Antibody variants against the molybdopterin synthase sulfur carrier subunit

Our target is the molybdopterin synthase sulfur carrier subunit from Bacteroidota: MKYGINLFGITKEIIGNTYIEIEMEDKTSAEQLLERLKNDYPKLKAIKSLLLAVNSEYAEKDLVIHFRDEIALIPPVSGG

We start from this antibody Fv, numbered sequentially along its heavy (H:) and light (L:) chains: VH: QVQLQESGPGLVKPSETLSLTCTVSGFSVKGQWLHWVRQAPGKGLEWLGVIVSYGNTTYNTPFTSRLTISVDTSKNQFSLKLSSVTAADTAVYYCARSVDAPLLHWGQGTLVTVSS VL: EIVLTQSPDFQSVTPKEKVTITCRASQSINYALHWYQQKPDQSPKLLIKHADELESGIPSRFSGSGSGTDFTLTINSLEAEDAATYYCQQSLIIPRTFGQGTKLEIK

In silico complex, binder last:
């Protein structure tokens, strides 16, 4: 399944895009997707408190994400 | 009862900065997905950008060099600044909040006219 | 960027008729399509979310259908108060985009 991810803040610079697609197994959890992103883009591991948001709400680790969901990768705001 | 209300000058001169504030009640702006949308007279809706999570922003492509969206959690407000305006920026400006993806809560809109 | 194209741009309709408005996306947006109603001098109001889910407080004569690239808003037994402009919006990919609008007027 292709999962589309909207990128915010420094994640845009690390990944080099504003939006990416990741192929994952069906019934992927938020934790699994976040781990896949960190593996594909190791610089993301340096970001403390990197979060996923699904349909304008922060996702709990065990939330099952559907490929039709609006998904965003949200870093903490720097300078604060 | 959730309310959003836009405020700011109704008239802005060309080349100056358009500045609007959205005052929010019924929820805290903290951690919310907060959008600006505009509508030129007689035209359709145009999404301008979003601010999330204490200051992460993304703007529509034509506006990336001119648009700033910010949030002030102490005043429960978020703001829009659009620099170097022209007559093409004349529009009704809406602030909005997305919930479960769609734009569920909207302000009443405020007309901003760019004219000499 | 995802372009949403609505049809028709304008329709003059008779009360109690069934009205269908379409929205076509330039690429698949799955179910991430929402419908809004905007009456003159008012802000938009959410009608349908996620292609087919009726928002709380919206009359049951409104319904939505479709997925992927082709979506439909249906008004069963149109009422005079439904004279408005209708917009679709996609939320799958930033930037969010709107269709150009469909204006309904009552004969």
């Amino acid at each position: 399944m292709k999962y589309g991810i909207n990128l915010f803040g420094i994640t845009k610079e690390i990944i080099g895009n504003t939006y990416i697609e990741i192929e994952m197994e069906d019934k992927t959890s938020a934790e699994q997707l976040l781990e896949r992103l960190k593996n594909d883009y190791p610089k993301l591991k340096a970001i403390k408190s990197l979060l996923l948001a699904v349909n304008s709400e922060y996702a709990e680790k065990d939330l099952v994400i559907h490929f039709r969901d609006e998904i965003a990768l949200i870093p903490p705001v720097s300078g604060g | 009862q959730v309310q959003l209300q836009e405020s700011g000058p109704g008239l802005v001169k060309p080349s100056e900065t358009l500045s609007l504030t959205c005052t929010v009640s019924g929820f805290s702006v903290k951690g919310q997905w907060l959008h600006w949308v505009r509508q030129a007279p007689g035209k359709g809706l145009e999404w301008l950008g979003v601010i999330v999570s204490y200051g992460n922003t993304t703007y529509n492509t034509p506006f990336t060099s001119r648009l700033t969206i910010s949030v002030d959690t102490s005043k429960n407000q978020f703001s829009l600044k659009l620099s170097s305006v022209t007559a093409a920026d004349t529009a009704v400006y809406y602030c909005a909040r997305s919930v479960d993806a769609p734009l569920l809560h909207w302000g009443q809109g405020t007309l901003v006219t760019v004219s000499s | 960027e995802i372009v949403l194209t609505q049809s028709p741009d304008f329709q003059s309709v008779t009360p109690k008729e069934k009205v269908t408005i379409t929205c076509r996306a330039s690429q698949s947006i799955n179910y991430a399509l929402h419908w809004y109603q905007q009456k003159p001098d008012q802000s938009p109001k959410l009608l349908i979310k996620h292609a087919d889910e009726l928002e709380s407080g919206i009359p049951s004569r409104f319904s939505g259908s479709g997925s992927g690239t082709d979506f439909t808003l249906t008004i069963n037994s149109l009422e005079a108060e439904d004279a408005a402009t209708y917009y679709c919006q996609q939320s799958l990919i930033i930037p969010r985009t709107f269709g150009q609008g469909t204006k309904l007027e009552i004969k």

Every structure and outcome here is a computer prediction, and none has been measured.

Our first mutant is H:S98N, in CDR-H3, and its predicted binding is weaker than that of the starting design. The serine makes a hydrogen bond to S56 of the target, whose residues we write without a prefix. With asparagine, the antibody cannot be placed on the target with confidence, so we have no new contacts to explain the loss. We keep the serine.

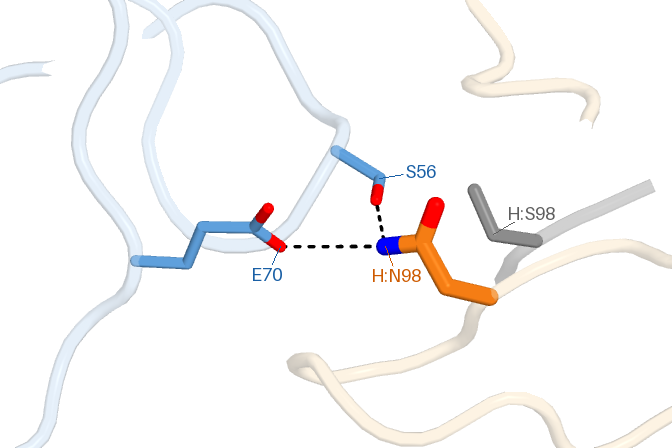
The H:S98N edit near target S56 and E70, with the old side chain in gray, the new one in orange and the target's residues in blue. Only one of the repeated predictions is pictured each time, with dashes for its possible hydrogen bonds; the text counts only contacts that most of the models share.

Next comes H:S53P, in CDR-H2, and predicted affinity increases greatly. The serine hydrogen bonds to Y58, whereas proline gives up that bond and rests against L51 and I74, hydrophobic residues in the target's strands. Its neighbors join in: H:V52 and H:Y54 both gain contact with I74, and H:Y54 forms a hydrogen bond to the backbone of S49. Proline offers a nonpolar ring and restricts the backbone, so it may both suit this patch and hold the loop against it. This becomes the best design so far.

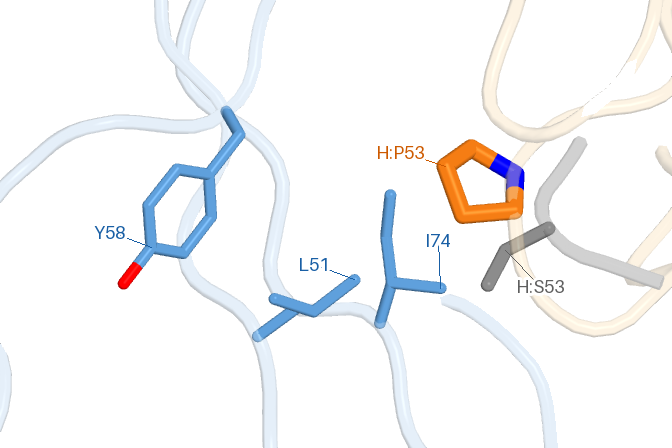
The H:S53P edit with target L51, Y58 and I74.

On that background we try H:W33K, in CDR-H1, and the predicted effect is strongly negative. The tryptophan lies across F8, A53, S56, E70, A72 and I74, while the lysine mutant has no reliable binding arrangement. A thin, charged chain is probably a poor substitute for a broad ring on this largely nonpolar surface, even with the acidic E70 nearby.

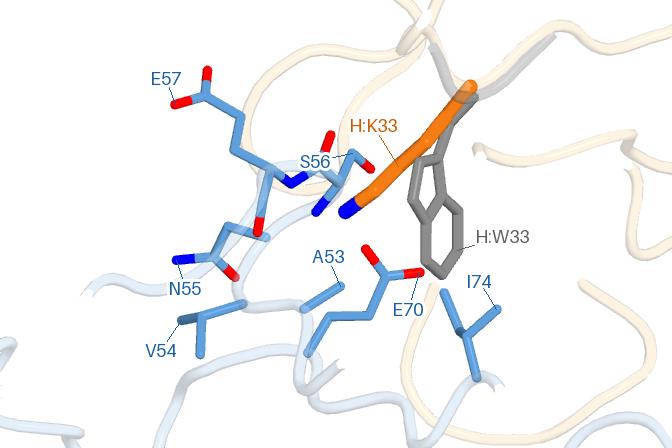
The H:W33K mutant laid onto the earlier design's pose, with target A53, V54, N55, S56, E57, E70 and I74.

Over on the light chain, L:I93D in CDR-L3 comes out behind the best design so far in the prediction. Isoleucine sits against Y19. Aspartate still touches that ring and adds a hydrogen bond to T18, and further polar links appear, including one from L:N30 to E21. However, H:W33 loses A53, and H:D100 loses its backbone hydrogen bond with N55. The new bonds apparently do not repay those losses and the cost of putting a charge against an aromatic ring.

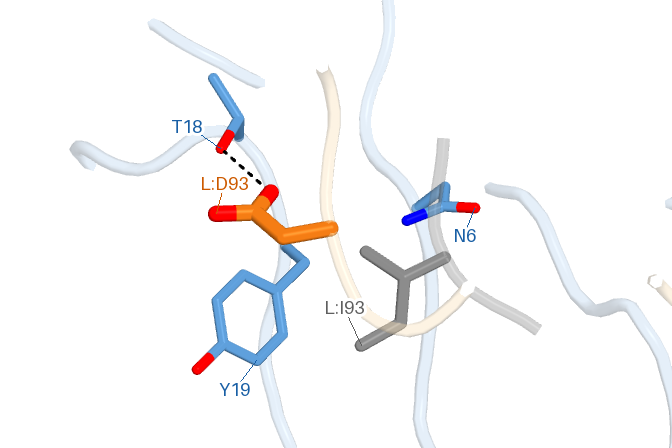
The L:I93D edit with target N6, T18 and Y19.

With H:V52F, back in CDR-H2, predicted binding is much weaker. Valine nestles against F8 and I74, and with phenylalanine the prediction no longer settles on a trustworthy complex. Both side chains are hydrophobic, so the likely trouble is size and shape: the ring may simply not fit where the valine does.

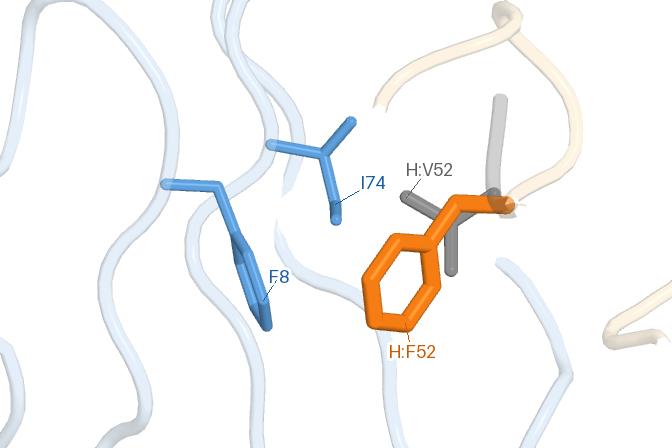
The H:V52F edit beside target F8 and I74.

The mutant H:W33N has far lower predicted affinity. We give up the tryptophan's wide contact, including F8, A72 and I74, and get no dependable structure in return. Asparagine is neutral, so the lysine's charge cannot be the whole story at this position. What the two mutants share is the loss of the large ring.

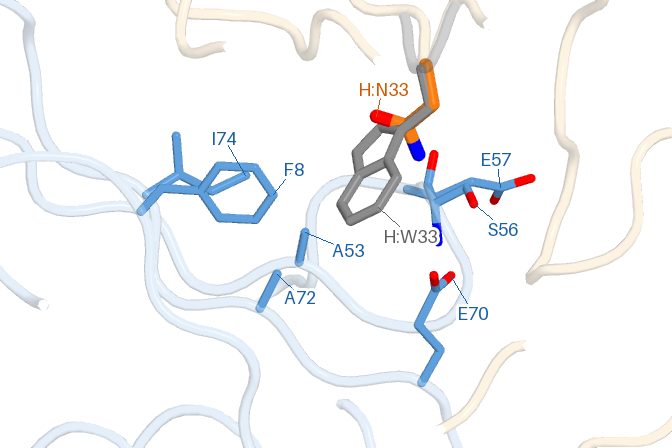
The H:W33N mutant laid onto the earlier design's pose, with target F8, A53, S56, E57, E70, A72 and I74.

Now take L:I93H, where predicted affinity decreases sharply. Histidine lies against Y19, just as isoleucine does. Elsewhere, L:D52 gains a salt bridge with R68 and H:W33 loses touch with E70. A polar ring may be a poorer partner for Y19 than an aliphatic chain, but these modest changes in contact do not explain so large a drop.

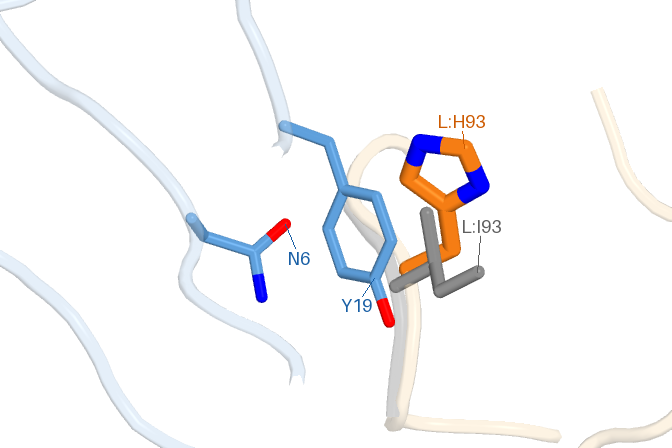
The L:I93H edit with target N6 and Y19.

In CDR-H3, H:S98Y comes out far behind in the prediction. The serine's hydrogen bond to S56 disappears, and the tyrosine only grazes S56 and E70. Meanwhile, H:W33 loses A53 and E70, and the backbone bond between H:D100 and N55 breaks. Salt bridges form from L:D52 and L:E53 to R68, but they do not rescue the mutant. The stiff, bulky ring seems to disturb its neighbors while contributing little itself.

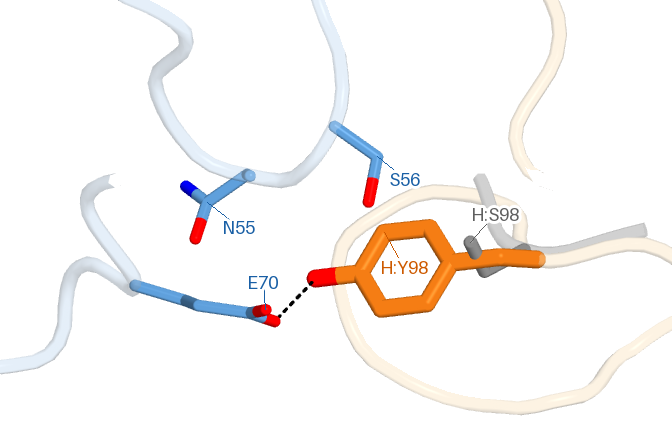
The H:S98Y edit with target N55, S56 and E70.

Further along that loop is H:A101Q, and its predicted effect is negative. Alanine touches N55, and their backbones share a hydrogen bond. Glutamine reaches further, contacting N55 and E70 and hydrogen bonding to N55 and the backbone of R68. Yet the backbone-to-backbone bonds from this position and H:D100 to N55 are lost, as is the contact of H:W33 with A53. Making room for the long side chain may cost more than its new bonds return.

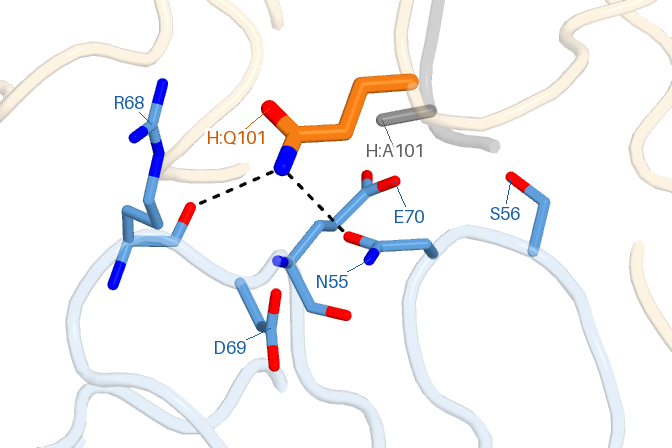
The H:A101Q edit among target N55, S56, R68, D69 and E70.

Turning to CDR-L1, we make L:N30W, and predicted binding is weaker. Asparagine touches F67 and R68 in a target loop and hydrogen bonds to the backbone of F67. Tryptophan touches the same residues but lacks that bond. This suggests that a well-placed amide is worth more here than extra surface.

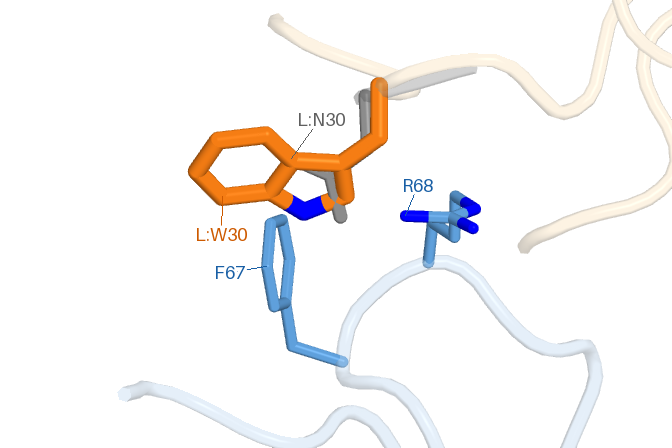
The L:N30W edit beside target F67 and R68.

Next door, L:Y31W lowers predicted affinity. Tyrosine leans on R68, a common pairing of an aromatic ring with arginine, and tryptophan does the same. The larger ring finds no new partner, and the contacts offer no clear reason for the decline.

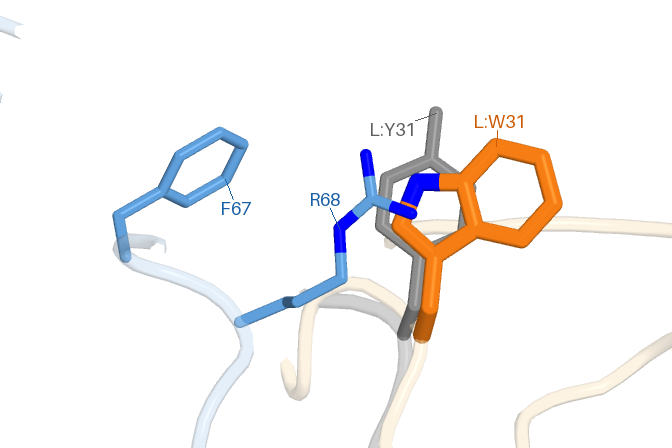
The L:Y31W edit beside target F67 and R68.

We return to the heavy chain for H:S98T, and predicted affinity decreases. Threonine keeps a hydroxyl group and touches S56, but it does not make the serine's hydrogen bond. Although L:D52 gains a salt bridge with R68 and L:S91 a hydrogen bond to E70, H:W33 loses A53 and E70, and H:D100 loses its backbone bond with N55. Perhaps the added methyl group turns the hydroxyl away and nudges the loop. The best design so far still carries only H:S53P.

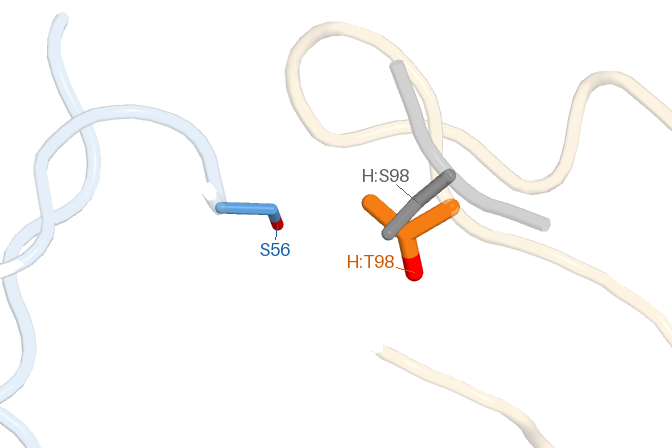
The H:S98T edit next to target S56.

At the same position, H:S98Q comes out ahead in the prediction. In place of the serine's bond to S56, glutamine lies along that residue and hydrogen bonds to E70. The surroundings adjust: H:D100 and H:A101 give up their backbone bonds with N55, the backbone of H:D100 bonds to S56, and H:W33 loses A53. In CDR-L2, L:D52 and L:E53 form salt bridges with R68.

Those bridges also appear in the tyrosine mutant, so they are unlikely to explain the gain alone. More plausibly, glutamine has the length and flexibility to bond to E70, which none of the other residues tried here is seen to do. We carry H:S53P + H:S98Q forward as the best design so far.

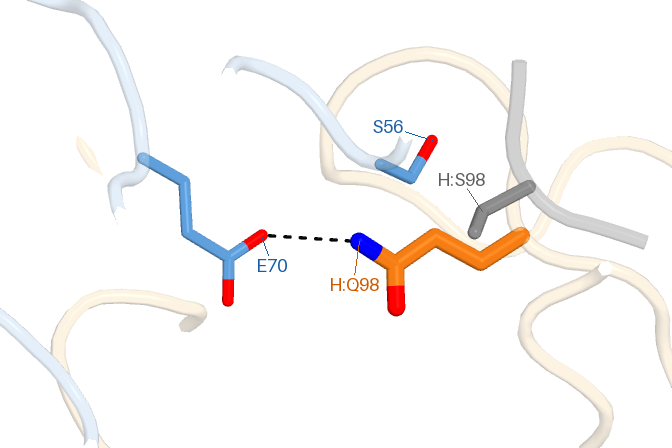
The H:S98Q edit with target S56 and E70.

Against this design, L:I93F has lower predicted affinity. Phenylalanine preserves the contact with Y19, but neighboring L:I94 loses its backbone hydrogen bond to N6. Both H:Q98 and H:W33 also lose their links to E70, although L:S91 gains one. Aspartate, histidine and phenylalanine all touch Y19 and all fall short, which suggests that the isoleucine's branched, nonpolar shape matters beyond merely reaching the ring.

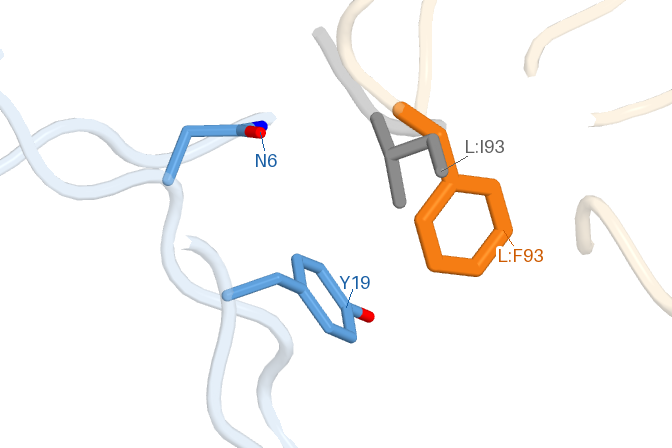
The L:I93F edit with target N6 and Y19.

For H:W33M, predicted binding is far weaker. In the best design so far, the tryptophan covers F8, S56, E70, A72 and I74, and with methionine the antibody's placement becomes uncertain. Methionine is hydrophobic, so that property alone appears insufficient. Together with lysine and asparagine, it points to a need for the broad, flat indole ring.

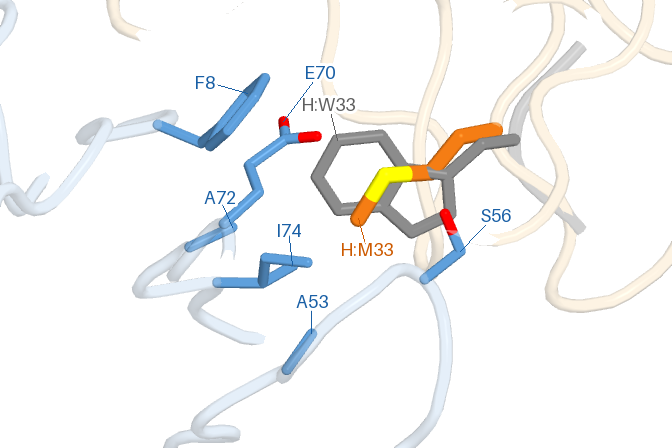
The H:W33M edit among target F8, A53, S56, E70, A72 and I74.

Now consider H:A101S, whose predicted effect is positive. With H:Q98 in place, the alanine only brushes E70. Serine adds a hydroxyl that hydrogen bonds to this glutamate, while H:W33 loses its own contact with it. Unlike glutamine at this position, which was tried on an earlier background, serine probably supplies a useful donor without demanding much room. The best design so far is now H:S53P + H:S98Q + H:A101S.

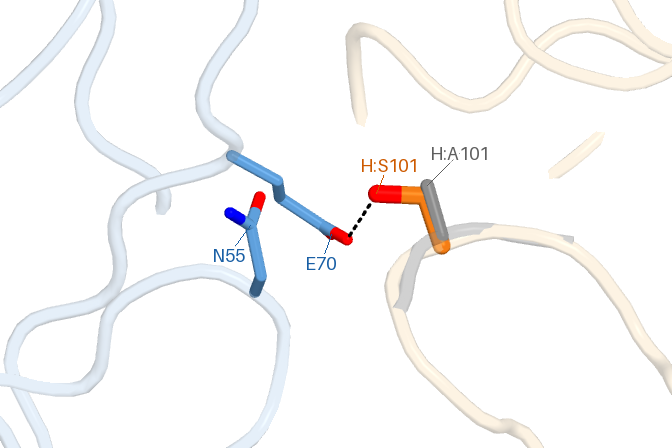
The H:A101S edit with target N55 and E70.

With H:V52E, predicted affinity decreases steeply. The valine's partners are still F8 and I74, and the glutamate mutant yields no convincing complex. Burying a carboxylate against those nonpolar side chains is likely to be costly. Taken with the phenylalanine result, this suggests a site for something both compact and hydrophobic.

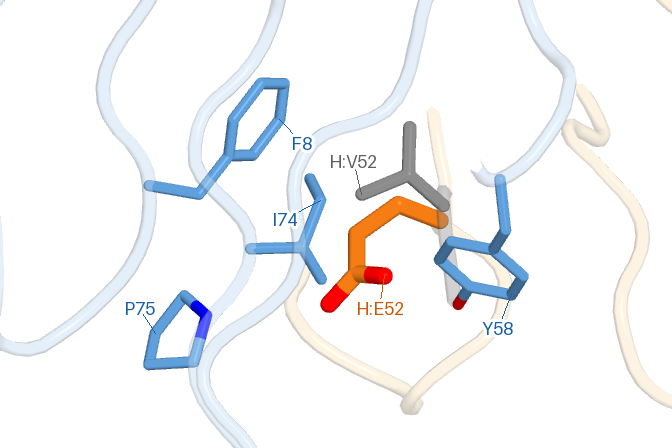
The H:V52E edit with target F8, Y58, I74 and P75.

Also in CDR-H2, H:N56V leaves predicted binding about the same. Asparagine touches F8 and I74 and hydrogen bonds to the backbone of P75. Valine keeps F8 and I74, drops the bond and reaches V77. Elsewhere, H:Y54 gains contact with L51, and L:I94 no longer rests against N6. It looks like an even exchange of a polar bond for nonpolar contact, and the asparagine stays.

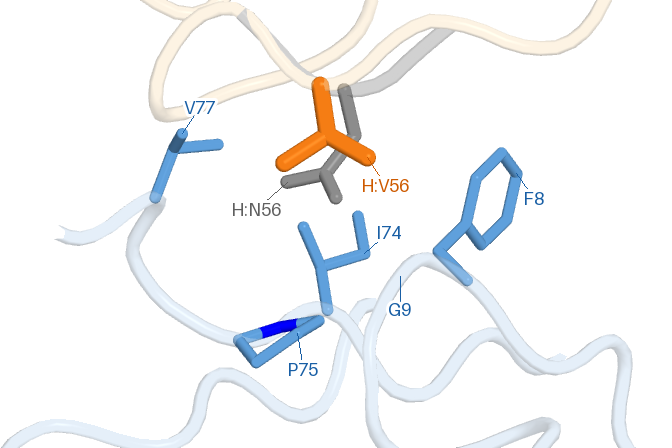
The H:N56V edit with target F8, G9, I74, P75 and V77.

The best design overall is therefore H:S53P + H:S98Q + H:A101S. Its interface is modelled with confidence, and its predicted binding is much stronger than that of the starting design.

Here is its sequence: VH: QVQLQESGPGLVKPSETLSLTCTVSGFSVKGQWLHWVRQAPGKGLEWLGVIVPYGNTTYNTPFTSRLTISVDTSKNQFSLKLSSVTAADTAVYYCARQVDSPLLHWGQGTLVTVSS VL: EIVLTQSPDFQSVTPKEKVTITCRASQSINYALHWYQQKPDQSPKLLIKHADELESGIPSRFSGSGSGTDFTLTINSLEAEDAATYYCQQSLIIPRTFGQGTKLEIK

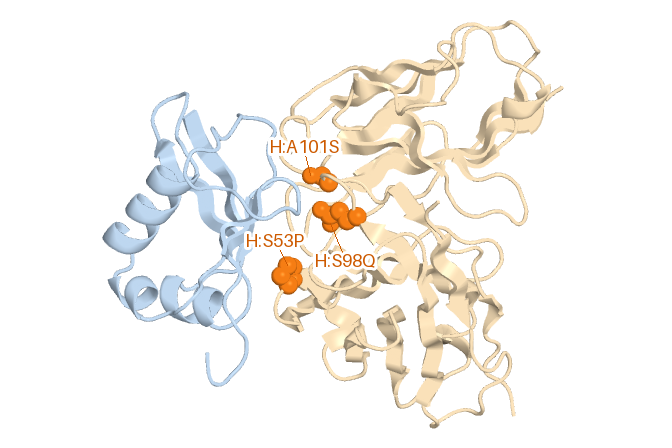
The whole final complex, with the target in pale blue, the binder in pale orange and the side chains that differ from the start as orange spheres.

So what does this target want from a binder? The predictions favor close, nonpolar cover over F8, L51, A72 and I74, supplied by a broad tryptophan at H:33, a compact valine at H:52 and a proline at H:53, with H:Y54 alongside. At H:56, asparagine and valine serve about equally. Around E70, which forms a salt bridge with L:R96, they favor hydrogen bond donors of suitable reach: glutamine at H:98 and serine at H:101. On the light chain, they prefer asparagine at L:30 for the backbone of F67, tyrosine at L:31 against R68, and isoleucine at L:93 against Y19. Acidic CDR-L2 residues meet R68, and the CDR-L3 backbone bonds to N6.

The predictions argue against giving up the ring at H:33, putting bulk or charge at H:52, and using asparagine, threonine or tyrosine at H:98. They also disfavor glutamine at H:101, tryptophan at L:30 or L:31, and acidic or aromatic residues at L:93. Across this interface, they tend to reward a side chain that fits its place over one that is simply larger.